Substitutions in an antibody Fv designed against IsdG

The target is the heme-degrading monooxygenase IsdG from Listeriaceae: MIIVTNTIRIEPGFGERVIAQFTDGNASKNIADVEGFLGFELWHNQSAEEYEEVVVTSRWESDEAQKNWVKSKQFKEAHGRTKDTRHQKEQREGIISSSIDRYNVVHEQLPL

The starting design is an Fv with heavy and light variable domains: VH: QITLKESGPTLVKPTQTLTLTCTVSGFSVADSRIHWIRQPPGKALEWLGVIHVSDLKVYNAAFMSRLTITKDNSKNQVVLTMNNMDPVDTATYYCARGLQILRDDTYWGQGTLVTVSS VL: DIQMTQSPSSLSASVGDRVTITCKASQDVIFKLAWYQQKPGKAPKLLIYDYELQATGVPDRFSGSGYGTDFTFTISSLQPEDIATYFCQQGINLPLTFGQGTKLEIK

Residues labelled heavy or light belong to the binder, and numbering is sequential along each chain. All structures and binding effects here are computed, with nothing measured.

In the starting model, the light chain meets helical target residues Val70, Phe75, Lys76 and His79, the nearby loop residue Arg81, and a strand carrying Ile96, Ser98 and Ile100. The heavy chain reaches target Glu11 and Ile96 through CDR-H2, and the target loop around Arg92 through CDR-H1 and CDR-H3. Each variant is made from the best design so far and compared with it.

1. Leucine in place of heavy Arg103, in CDR-H3, is predicted to impair binding. The arginine forms a salt bridge with target Glu90 and hydrogen bonds to the backbone of target His79 and Gln88. A leucine side chain can do neither, which may explain the loss, though the variant cannot be placed reliably on the target. Arginine stays.

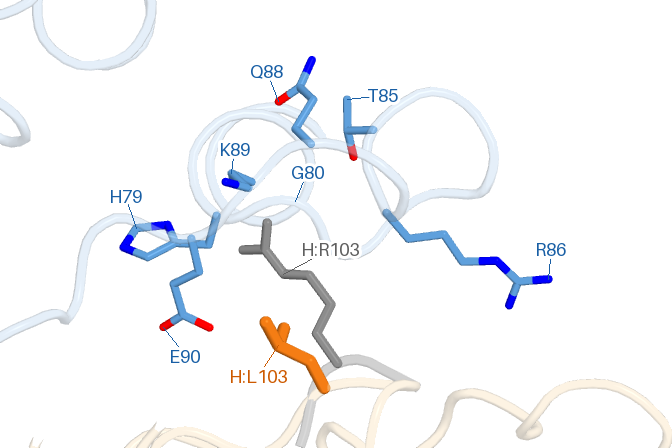
Leucine in place of heavy Arg103, laid onto the earlier pose near target His79, Gln88 and Glu90, with the old side chain gray, the new one orange and target residues blue. Only one of the repeated predictions is pictured each time, with dashes for its possible hydrogen bonds; the text follows the consensus of the predictions, so the two can differ.

2. With serine in place of light Asn93 and isoleucine in place of light Leu94, both in CDR-L3, the modelled interface improves. The asparagine's hydrogen bond to the backbone of target Ser98 gives way to a glancing contact, and packing at light position 94 shifts from target Ile96 to Ser97. Elsewhere, heavy Gln100 gains a hydrogen bond to the backbone of target Ile96 and light Asp28 meets target Ile100, while heavy Arg103 loses its bond to target His79. The pair may seat the Fv better along the strand, and both substitutions are carried forward.

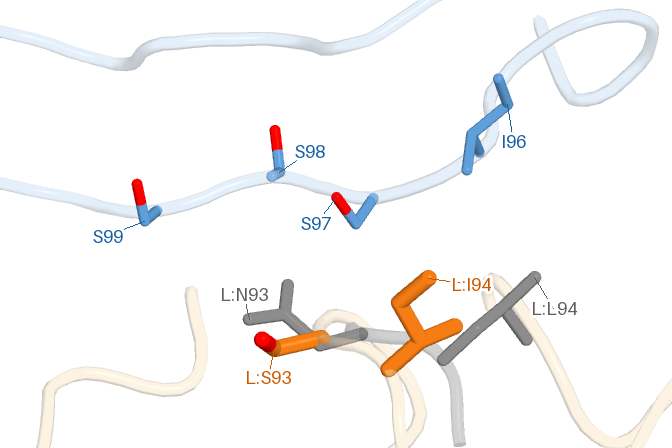
Serine in place of light Asn93 and isoleucine in place of light Leu94, beside target Ile96 to Ser99.

3. Histidine in place of light Leu53, in CDR-L2, makes predicted binding much weaker. Leucine rests against target Arg81, whose long side chain offers a nonpolar surface as well as a charge. A rigid, more polar ring may suit that surface poorly, but there is no trustworthy model of the complex to check this. Leucine is kept.

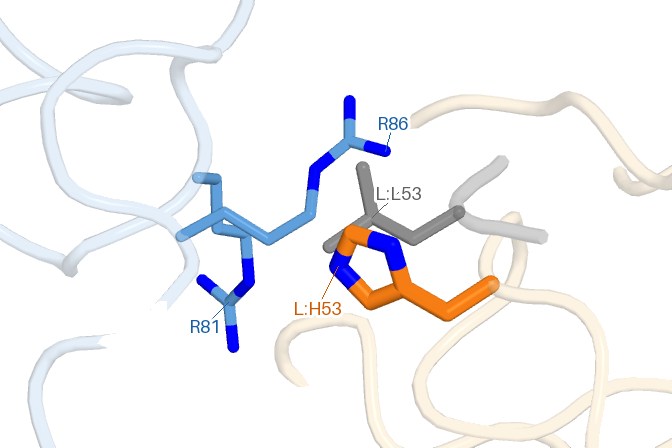
Histidine in place of light Leu53, with target Arg81 and Arg86.

4. Asparagine in place of light Ser93 restores the starting residue, and the modelled interface deteriorates sharply. Serine only brushes target Ser97 and Ser98, so its small size may be what matters; with asparagine, the binding orientation is uncertain. This isolates serine as important when light Ile94 is its neighbour, and it stays.

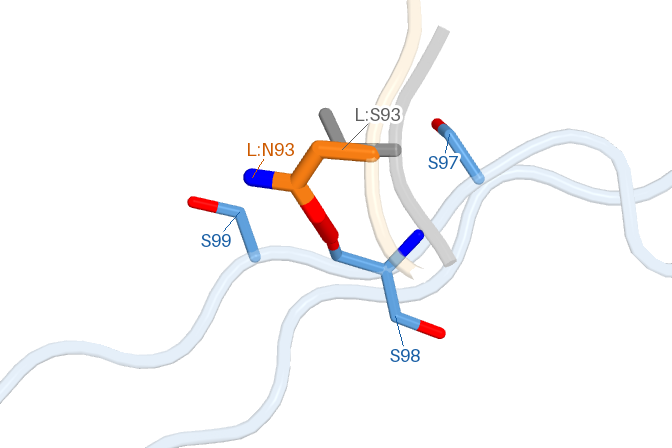
Asparagine in place of light Ser93, with target Ser97, Ser98 and Ser99.

5. Tryptophan in place of heavy Ile101 (CDR-H3), together with leucine in place of light Tyr51 (CDR-L2), leaves predicted binding about the same. Tryptophan keeps the packing against target Arg92 and Ile95 but loses a backbone hydrogen bond to the former. Leucine gives up the tyrosine's hydrogen bond and most of its contact with target Arg81. New contacts, from the light Gln54 backbone to target Arg86 and from light Ile94 to target Ile96, may compensate. Neither substitution is adopted.

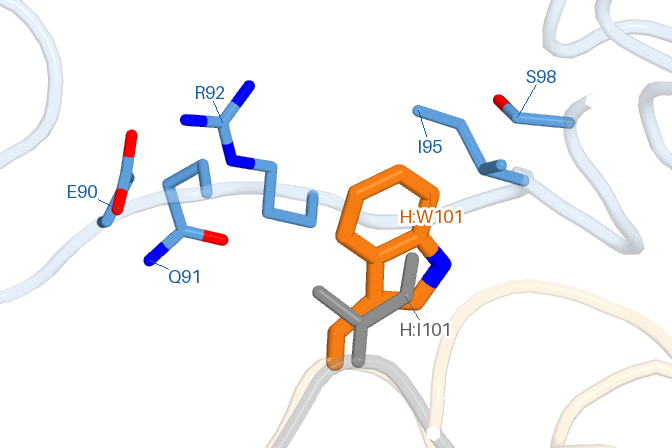
Tryptophan in place of heavy Ile101, near target Arg92 and Ile95.

6. Threonine in place of heavy Leu56, in CDR-H2, is predicted to impair binding severely. Leucine lies against target Glu11 and Ile96. The shorter, more polar threonine probably cannot cover that isoleucine as well, although its own contacts cannot be assigned with confidence. Leucine remains.

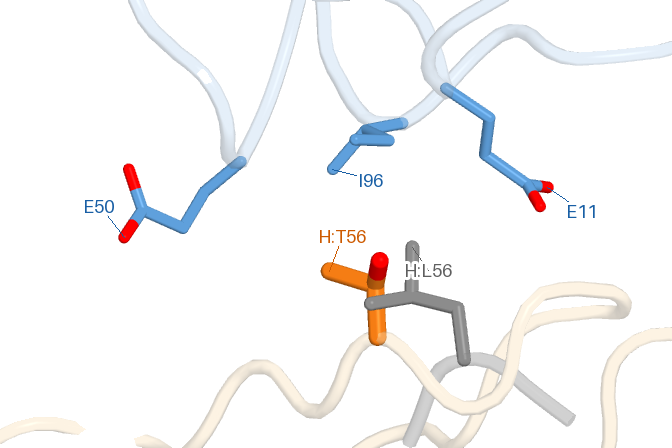
Threonine in place of heavy Leu56, near target Glu11 and Ile96.

7. With tryptophan in place of heavy Gly98, in CDR-H3, predicted binding is far weaker. Glycine only grazes target Arg92, and the variant has no dependable bound arrangement. A large indole may crowd the loop or disturb a backbone shape that needs glycine, which is retained.

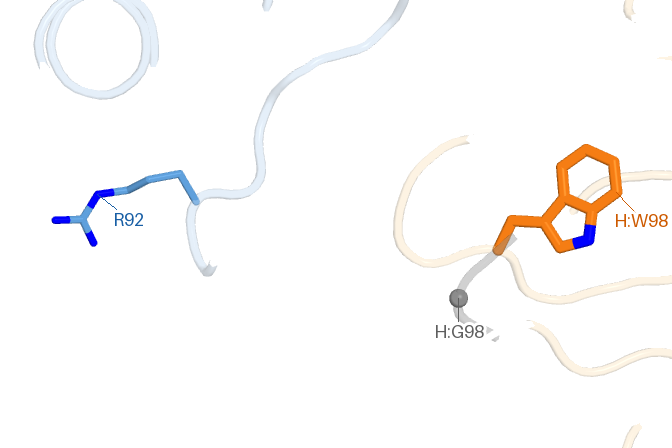
Tryptophan in place of heavy Gly98, with target Arg92.

8. Glutamate in place of both heavy Gly98 and heavy Gln100 makes the modelled interface deteriorate. Acids might seem natural partners for target Arg92, but the first finds no stable contact and the second hardly reaches it. The glutamine's hydrogen bond to the backbone of target Ile96 disappears, plausibly because a carboxylate cannot donate one as an amide can. Losing glycine may also contribute, and both substitutions are dropped.

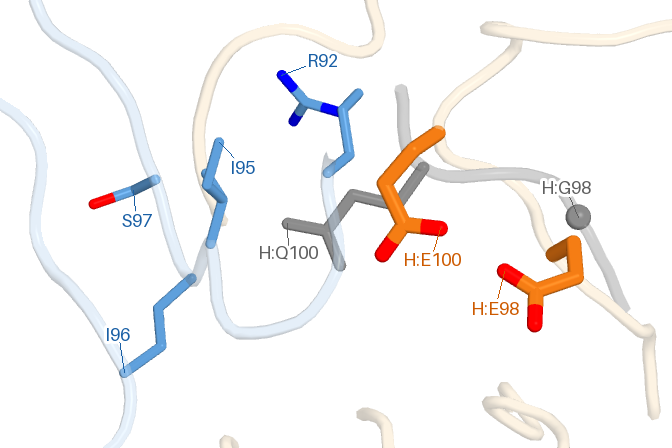
Glutamate in place of heavy Gly98 and Gln100, near target Arg92 and Ile96.

9. Tyrosine in place of heavy Leu102, in CDR-H3, is predicted to improve binding. Leucine has no consistent partner, whereas tyrosine packs against target Arg92. Aromatic rings pair well with arginine, a likely reason for the gain. Heavy Val58 also reaches target Ile96, while heavy Arg103 stops packing against target Glu90. This variant becomes the best design so far.

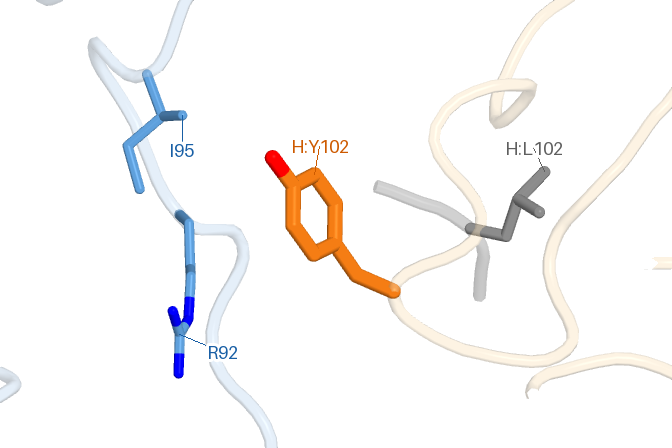
Tyrosine in place of heavy Leu102, with target Arg92 and Ile95.

10. Asparagine in place of heavy His52, in CDR-H2, gives much weaker predicted binding. Histidine hydrogen bonds to target Glu11 and packs against both it and target Ile96. The smaller asparagine keeps only the packing with the glutamate, suggesting that the ring's reach and surface both count. Light Asp50 and Leu53 also lose interactions with target Arg81, and new contacts with target Arg86 and Ile96 do not make up the difference. Histidine stays.

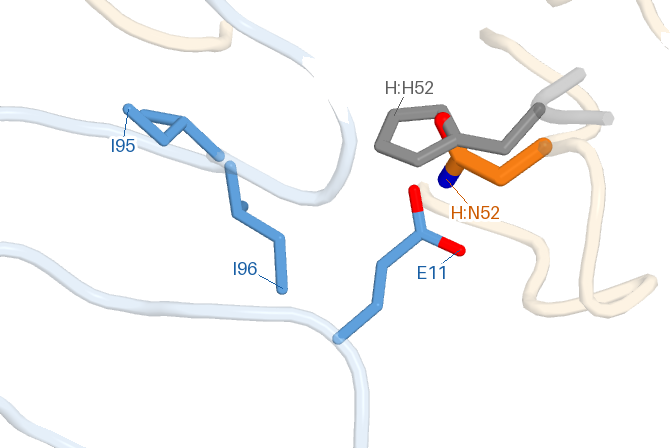
Asparagine in place of heavy His52, with target Glu11, Ile95 and Ile96.

11. With aspartate in place of light Ile92, in CDR-L3, the modelled interface deteriorates. The backbone-to-backbone hydrogen bond with target Ser98 survives, but packing against target Ser98 and Ile100 goes. A short, charged side chain is presumably a poor cover for this part of the strand. Light Phe31 also loses contact with target Phe75 and Arg81. Isoleucine is kept.

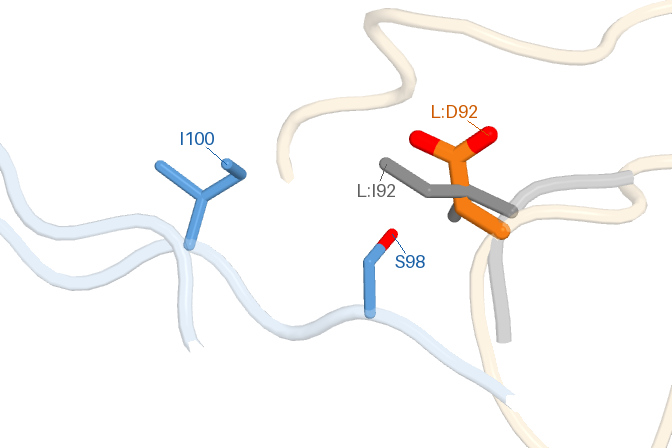
Aspartate in place of light Ile92, with target Ser98 and Ile100.

12. Threonine in place of heavy Arg103 leaves predicted binding essentially unchanged. In this background the arginine merely rests against target Lys89, having shed the polar contacts it makes in the starting design, which may be why replacing it costs less than in variant 1. Threonine has no lasting target contact. Heavy Arg33 trades its bond to the target Arg92 backbone for a salt bridge with target Glu93, and heavy Asp104 pairs with target Arg86. The substitution is not carried forward.

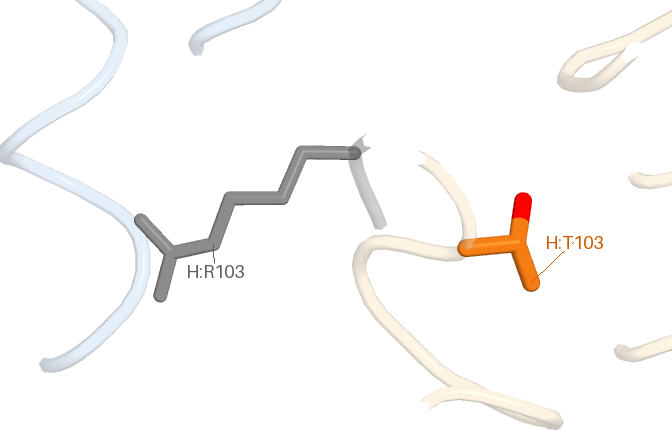
Threonine in place of heavy Arg103, with the old binder laid onto the new pose and no target residue near enough to draw.

13. Tyrosine in place of heavy Arg33, in CDR-H1, is predicted to impair binding. Arginine hydrogen bonds to the backbone of target Arg92 and Ile95, while tyrosine bonds to target Glu11 and the backbone of target Gly94. The guanidinium group, with its several donors, probably holds this loop better than a hydroxyl can. Arginine remains.

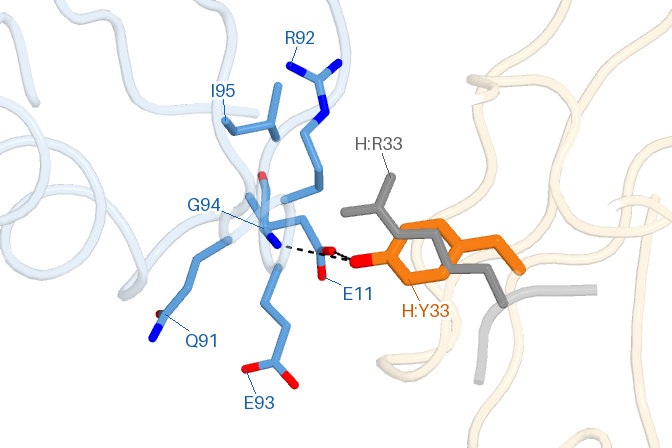
Tyrosine in place of heavy Arg33, with target Glu11 and Gln91 to Ile95.

14. With alanine in place of light Tyr51, predicted binding is much stronger. The tyrosine now only packs against target Arg81, and alanine makes no persistent contact. Framework residue light Tyr67 gains target Phe75 while leaving target Lys67 and Lys71, and light Asp28 loses a salt bridge with target Arg102. These contacts do not explain so large a gain. Removing bulk may let the light chain settle better, which would fit the lack of gain with the larger leucine in variant 5, though that variant has a second substitution. Alanine is carried forward.

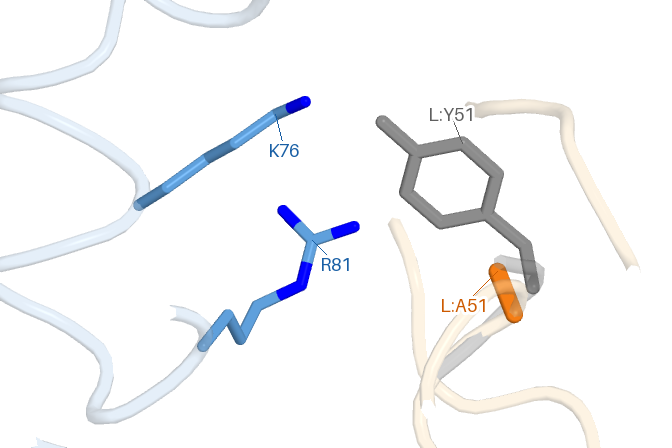
Alanine in place of light Tyr51, with target Lys76 and Arg81.

15. Lysine in place of light Phe31 (CDR-L1), with isoleucine in place of light Tyr49 (framework), makes the modelled interface deteriorate greatly. Phenylalanine sits against target Phe75, His79 and Arg81, while the tyrosine just skims target Arg86. Swapping a ring for a positive charge beside basic target residues is a plausible cause, but the variant's placement is unreliable and the two effects cannot be separated. Neither is kept.

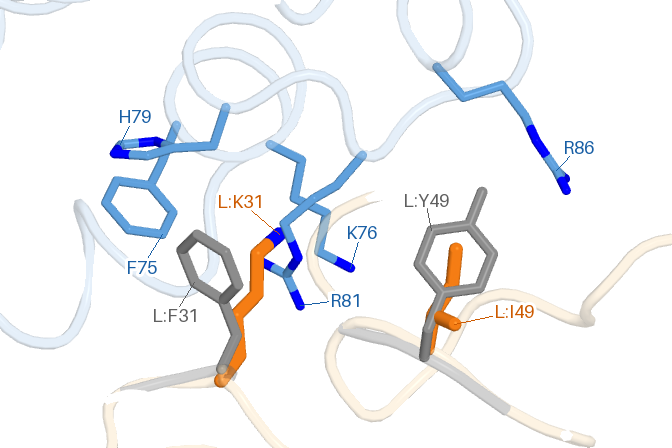
Lysine in place of light Phe31 and isoleucine in place of light Tyr49, laid onto the earlier pose near target Phe75, His79, Arg81 and Arg86.

16. Phenylalanine in place of heavy Arg33, combined with tyrosine in place of light Ile92, is predicted to impair binding greatly. The phenylalanine ring cannot supply the arginine's hydrogen bonds, and tyrosine may be too bulky against target Ser98 and Ile100. No convincing bound structure emerges, and either or both could be responsible. Both are discarded.

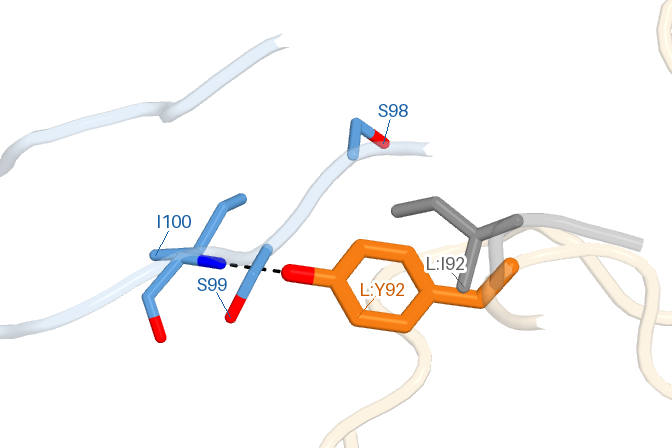
Tyrosine in place of light Ile92, with target Ser98, Ser99 and Ile100.

The best design overall is variant 14, whose predicted binding is far stronger than the starting design's and whose interface is modelled with confidence. It carries heavy Tyr102 and light Ala51, Ser93 and Ile94: VH: QITLKESGPTLVKPTQTLTLTCTVSGFSVADSRIHWIRQPPGKALEWLGVIHVSDLKVYNAAFMSRLTITKDNSKNQVVLTMNNMDPVDTATYYCARGLQIYRDDTYWGQGTLVTVSS VL: DIQMTQSPSSLSASVGDRVTITCKASQDVIFKLAWYQQKPGKAPKLLIYDAELQATGVPDRFSGSGYGTDFTFTISSLQPEDIATYFCQQGISIPLTFGQGTKLEIK

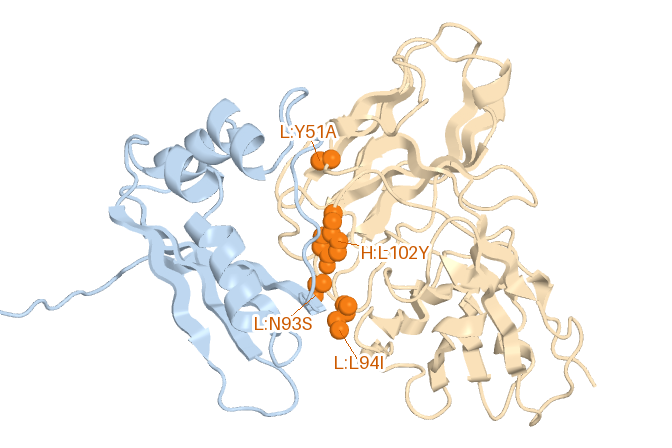
The final complex, with the target pale blue, the binder pale orange and side chains that differ from the start as orange spheres.

For this target, the predictions favor nonpolar cover and backbone hydrogen bonds along the strand from Ile96 to Ile100, supplied by heavy Leu56, the amide of heavy Gln100 and light Ile92, with a small serine at light position 93 beside light Ile94. They favor the hydrogen-bonding ring of heavy His52 at target Glu11. At the target Arg92 loop, they favor the donors of heavy Arg33 for the backbone and an aromatic heavy Tyr102 for packing.

Around target Phe75, Lys76 and Arg81, the preferred model uses aromatic light Phe31, aliphatic light Leu53 and salt bridges from light Glu52, with light position 51 kept small. The predictions argue against shorter or more polar replacements for the packing residues, against bulk at heavy Gly98, and against adding acids at heavy positions 98 and 100 together merely because a target arginine is close.